A surface built from beta strands poses an awkward chemical problem: charged side chains stand beside aromatic and aliphatic ones, so a binder must cover the greasy patches without stranding a charge away from water. Here that surface belongs to a TonB-dependent receptor-like beta-barrel domain-containing protein from Pasteurellaceae.

Target: MNLTAYLGERRLEQYLSIPRITQIRNAGHAGGVIDFTRYYAGTDVHLQHDFTNNFNVITGVAFDYMQDKRKGYENFNGTINGIKGALRRDETNKIYNLDPYMQAQWAFLPNWSFHSGLRHSTTTFKSKDHYLRNGDDSGHKKMKNGFQVLG

Starting minibinder, 93 residues: GLFFVQVFDSKKELESLLKAVKNFSKENGINVYPVPFKPGGLFLVFVMMKDDDFDKFFGDFDDDDDDFEEDLKAFMAMRQMFRAFQQAMQQNQ

Structure prediction before any mutation:
């Protein structure tokens, strides 16, 4: 049995020089303070099944995930500039993928072998915004990918 | 930041992974720092990358990410690197 995994994180916090009046006049503006965090994670598990000394099969599953959390704030509070103010943007985006797979290897002659594989891939994307509660933001896609390699 | 953790029970697999990380770093012109660690009978490798190098490989990490396609590109790039490290380990059997 073989298990591999990964984890990752990236964060950005940034104060922009956006005038207070620009934010007050535009209620849709995301603000002058950005707080963006992205997470990665994934794993792959597989097993090798030796049926004979010249034929084996590998079966496994791979899973991958990414999550973005994006927040925006006003860069002012009242008449005070340069501080983190009211929340203006709060979004979460998620992407994940699940891949079951199978591979076979057969050495049918001393100097010849056959290799074959099948992998099914399903990728799902979800996006959520507090102001997009009408369901038009709930993007849901599935992508199927069947693949076979003959050697 | 921290970006990859792998768990395995073979020194041969550890050596294969370290070679793959070095080749990946060279091929992409970035600095990737593997940190091997052995708790008990298992090997762990943490792979670390500076934020600037992370952005070069996975794309800009900025405030104007209203672009669904850029999020998908970053996701696919991470998957491709994980798969490349797995393939390098399997090829050393």

All structures and binding outcomes here are computed predictions, not measurements. The starting design, which the model cannot place reliably on the target, serves as the current lead until a variant surpasses it. Residues belong to the binder unless marked as the target's.

## Variant 1: Phe3 and Phe68

Adding leucine in place of Phe3 and glutamate in place of Phe68 should make binding tighter. The binder now adopts a credible pose. Leu3, in strand 1, pairs its backbone with target Leu7, while Glu68, in helix 3, rests against target Phe125 and forms a salt bridge with target Lys141. Both mutations carry forward, though their separate contributions are unknown.

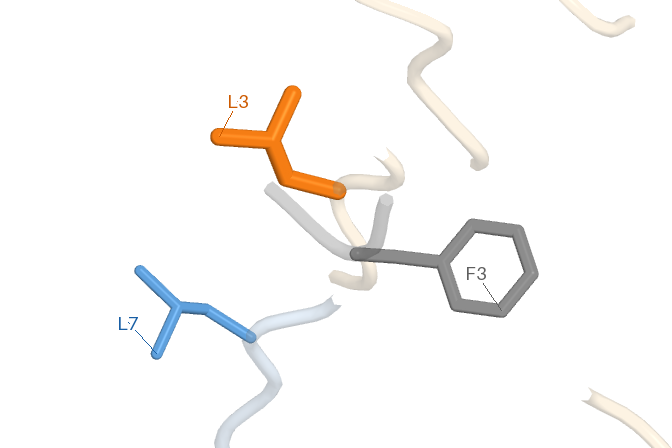
Leucine in place of Phe3 near target Leu7, with the old binder laid onto the new pose, the old side chain gray, the new orange and the target blue. Here and below, any dashes link polar atoms that lie close in one sampled model; a bond that most other predictions lack is treated as absent in the text.

## Variant 2: along helix 3

With glycine in place of Ala74, tyrosine in place of both Phe75 and Arg79, and arginine in place of Phe82, predicted association is strongly disfavored relative to the current lead. No reliable pose survives. In the lead, Phe75 covers a patch around target Met66 and Ile95, Arg79 pairs with target Asp64 and Asp99, and Phe82 lies against target Tyr6. Disturbing all of these at once probably costs too much.

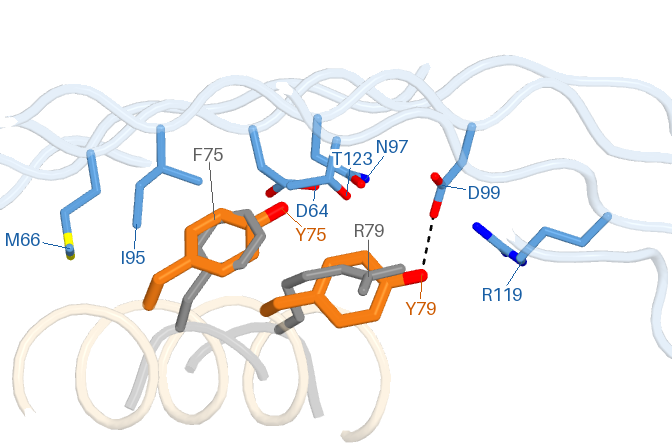
Tyrosine in place of Phe75 and Arg79, near target Asp64, Met66, Ile95 and Asp99.

## Variant 3: strand, loop and helix

Isoleucine in place of Phe4, Asp60 and Phe82, with proline in place of Asp62, pushes predicted binding upward. Ile4 and Ile82 both retain contact with target Tyr6, suggesting that its ring needs no aromatic partner at either position. In the loop, Pro62 meets target Phe36 as Phe61 leaves it, and Ile60 only grazes target Arg38. This becomes the current lead.

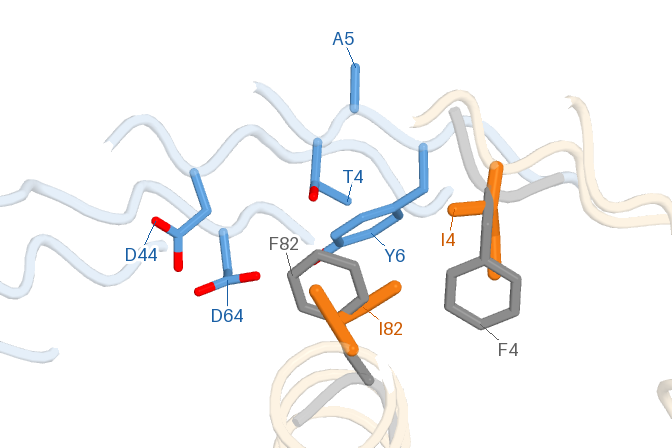
Isoleucine in place of Phe82 and Phe4, around target Thr4, Ala5 and Tyr6.

## Variant 4: Gly1 and Gln86

With serine in place of Gly1 and asparagine in place of Gln86, modelled engagement with the target likely fades. Ser1 preserves the backbone pairing with target Glu9. Asn86 still touches target Thr4 but lacks glutamine's hydrogen bonds to it and to target Asp44, perhaps because it is a carbon shorter.

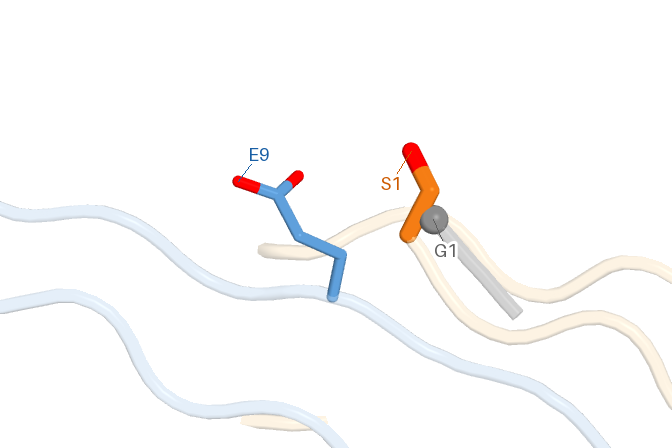
Serine in place of Gly1, beside target Glu9.

## Variant 5: near the target's arginines

Introducing tyrosine in place of Asp55, lysine in place of Phe61, and glutamine in place of both Ala74 and Arg83 should make binding weaker. Tyr55 trades a salt bridge with target Arg10 for a hydrogen bond, Lys61 only brushes that arginine, and Gln83 gives up the salt bridge to target Asp99. New hydrogen bonds, including Gln74's to target Arg38, apparently do not compensate.

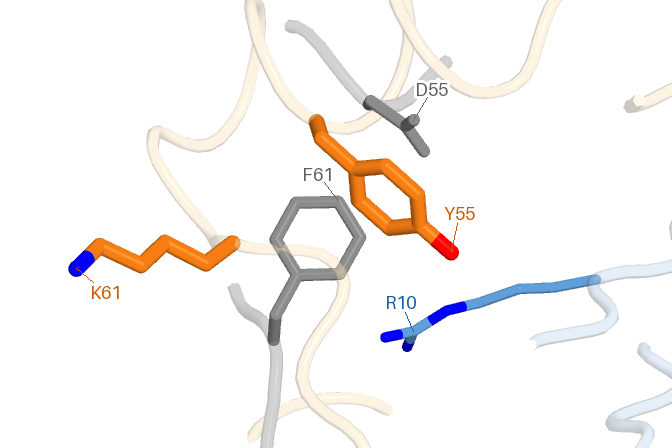
Tyrosine in place of Asp55 and lysine in place of Phe61 near target Arg10, with the old binder laid onto the new pose.

## Variant 6: positions 7, 9, 74 and 75

For the binder carrying isoleucine in place of Val7, glutamate in place of Asp9, serine in place of Ala74 and histidine in place of Phe75, predicted association is strongly favored over the current lead. Ser74 hydrogen-bonds to target Arg38 and Tyr40, which alanine hardly reaches. His75 keeps most of phenylalanine's packing and adds a hydrogen bond to target Asn97. Contacts at 7 and 9 are unchanged, so a better polar match on helix 3 is a plausible, though untested, explanation. All four mutations carry forward.

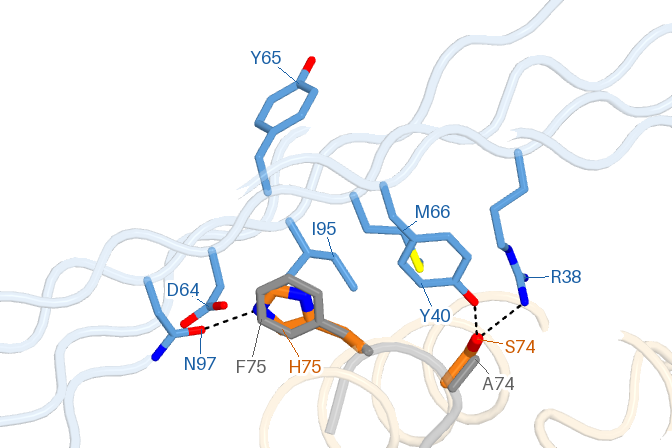
Histidine in place of Phe75 and serine in place of Ala74, among target Arg38, Tyr40, Met66 and Asn97.

## Variant 7: positions 7, 68, 82 and 86

Serine in place of Ile7, glutamine in place of Glu68, tryptophan in place of Ile82 and leucine in place of Gln86 push predicted binding sharply downward. Gln68 loses the salt bridge to target Lys141, and Leu86 cannot hydrogen-bond to target Thr4. Ser7 offers target Leu3 less nonpolar surface. Trp82 spreads across target Thr4, Ala5 and Tyr6 while Ile4 loses that tyrosine, which may reflect crowding.

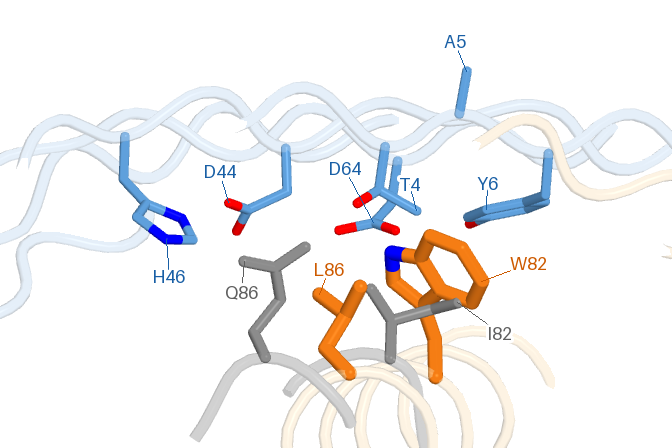
Tryptophan in place of Ile82 and leucine in place of Gln86, near target Thr4, Tyr6 and Asp44.

## Variant 8: positions 4, 7, 51 and 78

With methionine in place of Ile4, valine in place of Ile7, tryptophan in place of Asp51 and tyrosine in place of Met78, modelled engagement likely fades a great deal. Trp51 makes broad contact around target Arg10, but the pose shifts, and positions 2, 4 and 78 all loosen or lose their hold on target Tyr6. New contacts seem a poor exchange for that nonpolar cluster.

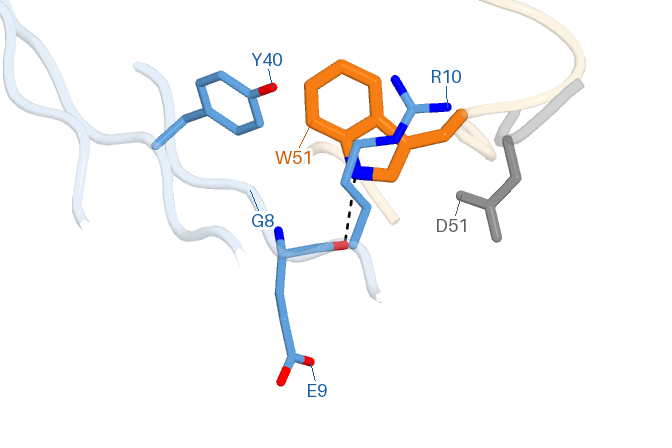
Tryptophan in place of Asp51, beside target Gly8, Glu9, Arg10 and Tyr40.

## Variant 9: positions 6, 13, 72 and 83

Adding glycine in place of Gln6, serine in place of Glu13, methionine in place of Leu72 and tyrosine in place of Arg83 should make binding much weaker. Positions 6 and 13 lose their hydrogen bonds to target Thr4 and Asn2, respectively, and flexible glycine may also destabilize the strand. Met72 finds target Ile95 and Thr123, but Tyr83 scarcely reaches target Arg119.

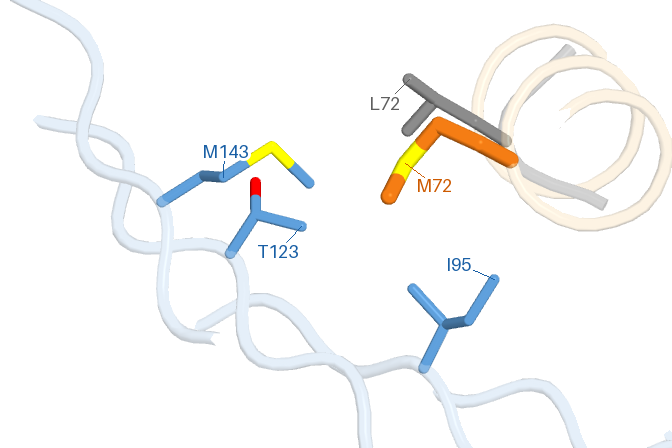
Methionine in place of Leu72, among target Ile95, Thr123 and Met143.

## Variant 10: both ends of the chain

For the binder carrying glutamate in place of both Leu2 and Gln90, lysine in place of Ile4 and leucine in place of Met89, predicted association is heavily disfavored. The model can no longer settle on a pose. In the current lead, Leu2 and Ile4 lie against target Tyr6, and Gln90 against target Ile58. Charges there probably pay to shed water and get little back.

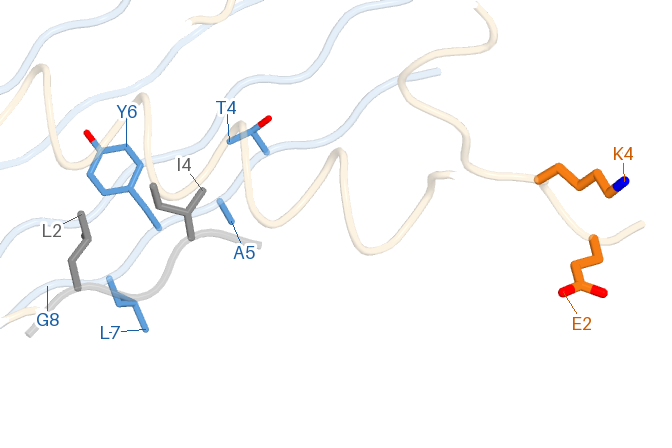
Lysine in place of Ile4 and glutamate in place of Leu2 along target Thr4 to Gly8, with the variant laid onto the earlier design's pose.

## Variant 11: positions 62, 79, 82 and 89

Leucine in place of both Pro62 and Met89, methionine in place of Arg79 and valine in place of Ile82 drive predicted binding steeply downward. Uncharged Met79 abandons target Asp64, Asp99 and Ser121 for target Tyr6 and Met66, Val82 loses steady contact, and the binder shifts. Leu62's extra packing on target Ile34 and Phe36 seems unable to offset this.

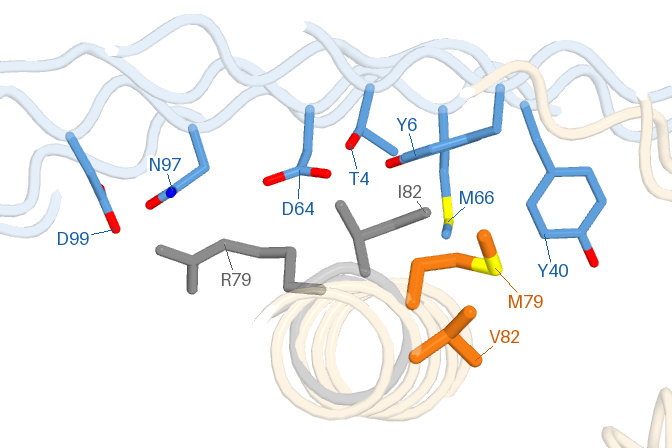
Methionine in place of Arg79 and valine in place of Ile82, near target Tyr6, Asp64, Met66 and Asp99.

## Variant 12: positions 3, 54, 78 and 83

With phenylalanine in place of Leu3, tyrosine in place of Phe54, proline in place of Met78 and glutamine in place of Arg83, computed engagement likely falls far. Positions 3, 54 and 78 keep their partners, yet Gln83 disengages, Ser74 loses its bond to target Tyr40, and Arg79 its bridge to target Asp99. Proline, lacking a backbone NH, may distort helix 3.

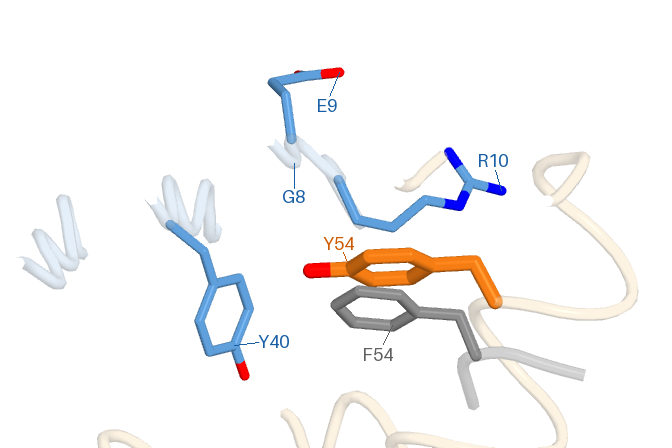
Tyrosine in place of Phe54, beside target Gly8, Glu9, Arg10 and Tyr40.

## Variant 13: three aspartates and Gln90

Adding glutamate in place of Asp63, serine in place of both Asp67 and Asp71, and leucine in place of Gln90 should make binding tighter. Salt bridges to target Arg38 and Arg70 disappear, but so does Asp71's like-charge approach to target Asp68. Ser71 instead hydrogen-bonds to target Asp68 and Asn93, and Ser67 to target Glu91. Neutral hydroxyls may suit this patch of mixed charges better than acids. Leu90 stays on target Ile58, while Glu63 merely skims target Ile34. This becomes the current lead.

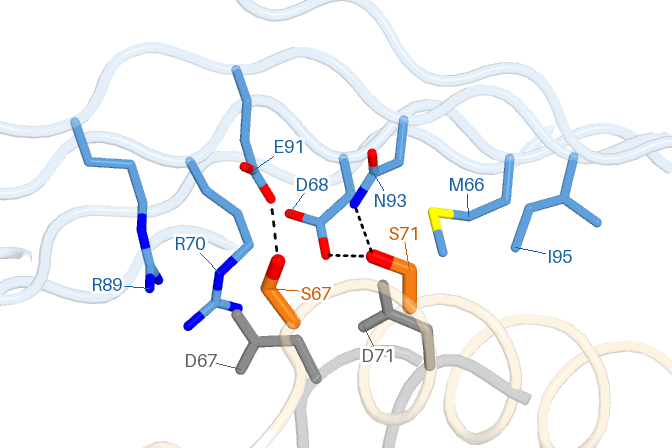
Serine in place of Asp71 and Asp67, among target Asp68, Arg70, Glu91 and Asn93.

## Variant 14: positions 6, 54, 58 and 82

With glutamate in place of Gln6, tyrosine in place of both Phe54 and Phe58, and valine in place of Ile82, predicted association is strongly disfavored relative to the current lead. No dependable pose remains to explain why. In the lead, both phenylalanines lie against target Arg10 and Tyr40, where added hydroxyls might fit poorly, but the mutations facing target Thr4 and Tyr6 could matter equally.

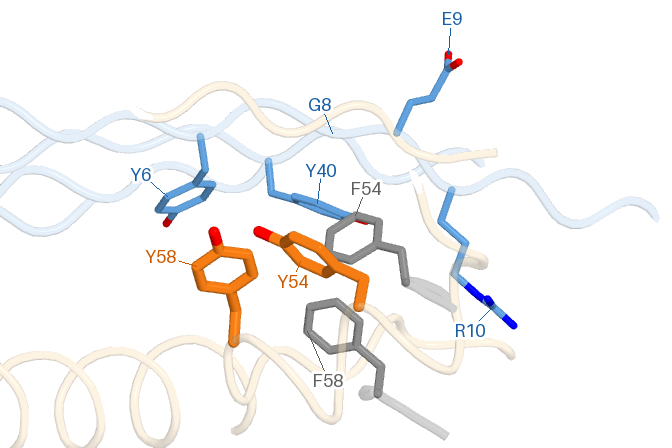
Tyrosine in place of Phe54 and Phe58, near target Tyr6, Arg10 and Tyr40.

## Variant 15: positions 54, 63, 78 and 83

Glutamine in place of both Phe54 and Arg83, aspartate in place of Glu63 and phenylalanine in place of Met78 push predicted binding far downward. Gln54 keeps target Tyr40 but releases target Gly8, Glu9 and Arg10, and Gln83 lacks the bridge to target Asp99. These losses probably outweigh Phe78's added contact with target Met66.

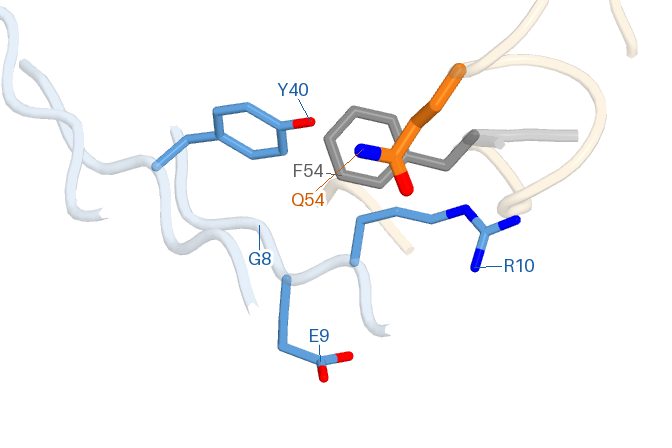
Glutamine in place of Phe54, near target Gly8, Glu9, Arg10 and Tyr40.

## Variant 16: positions 13, 72, 83 and 93

With leucine in place of both Glu13 and Gln93, threonine in place of Leu72 and lysine in place of Arg83, modelled engagement likely fades. Leu13 loses the hydrogen bond to target Asn2, and Thr72 hardly reaches target Ile95. Lys83 stays near positive target Arg119 without bridging to target Asp99, suggesting that charge alone does not replace arginine.

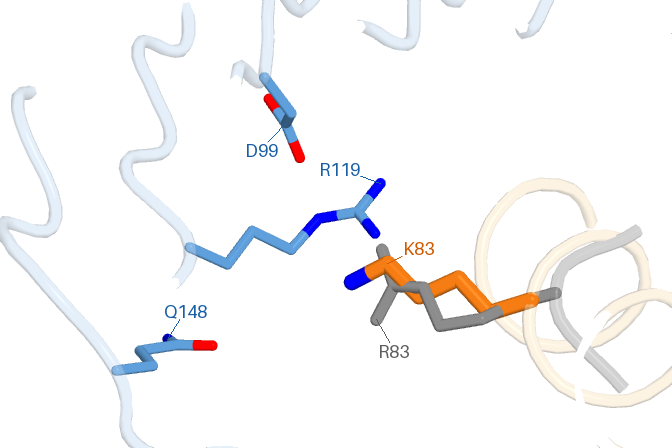
Lysine in place of Arg83, near target Asp99, Arg119 and Gln148.

## What this target wants

Variant 13, which also carries the mutations of variants 1, 3 and 6, is the best overall and is predicted to bind far better than the start.

Final design: GLLIVQIFESKKELESLLKAVKNFSKENGINVYPVPFKPGGLFLVFVMMKDDDFDKFFGIFPEDDDSEEESLKSHMAMRQMIRAFQQAMLQNQ

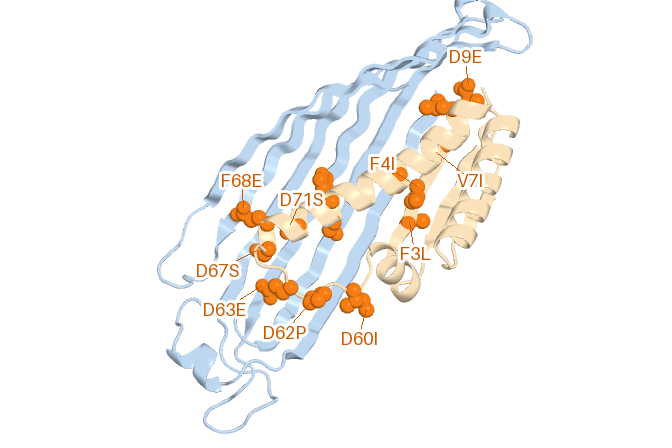
The whole final complex, with the target pale blue, the binder pale orange and side chains that differ from the start as orange spheres.

The predictions favor a binder that extends the target's sheet through backbone pairing at positions 1, 3, 5 and 7. They favor medium-sized nonpolar side chains at 2, 4, 78 and 82 around target Tyr6, and phenylalanines at 54 and 58 against target Arg10 and Tyr40, with Asp55 countering that arginine.

Along helix 3, they favor polar matching: serines at 67, 71 and 74, histidine at 75, glutamine at 86, glutamate at 68 near the target's lysines, and arginines at 79 and 83 facing the acidic patch of target Asp64 and Asp99.

They disfavor charges at 2 and 4, proline within helix 3, tryptophan or valine at 82, and replacing Phe54, Arg79 or Arg83. Because the mutations come in groups, each preference is an inference from combinations.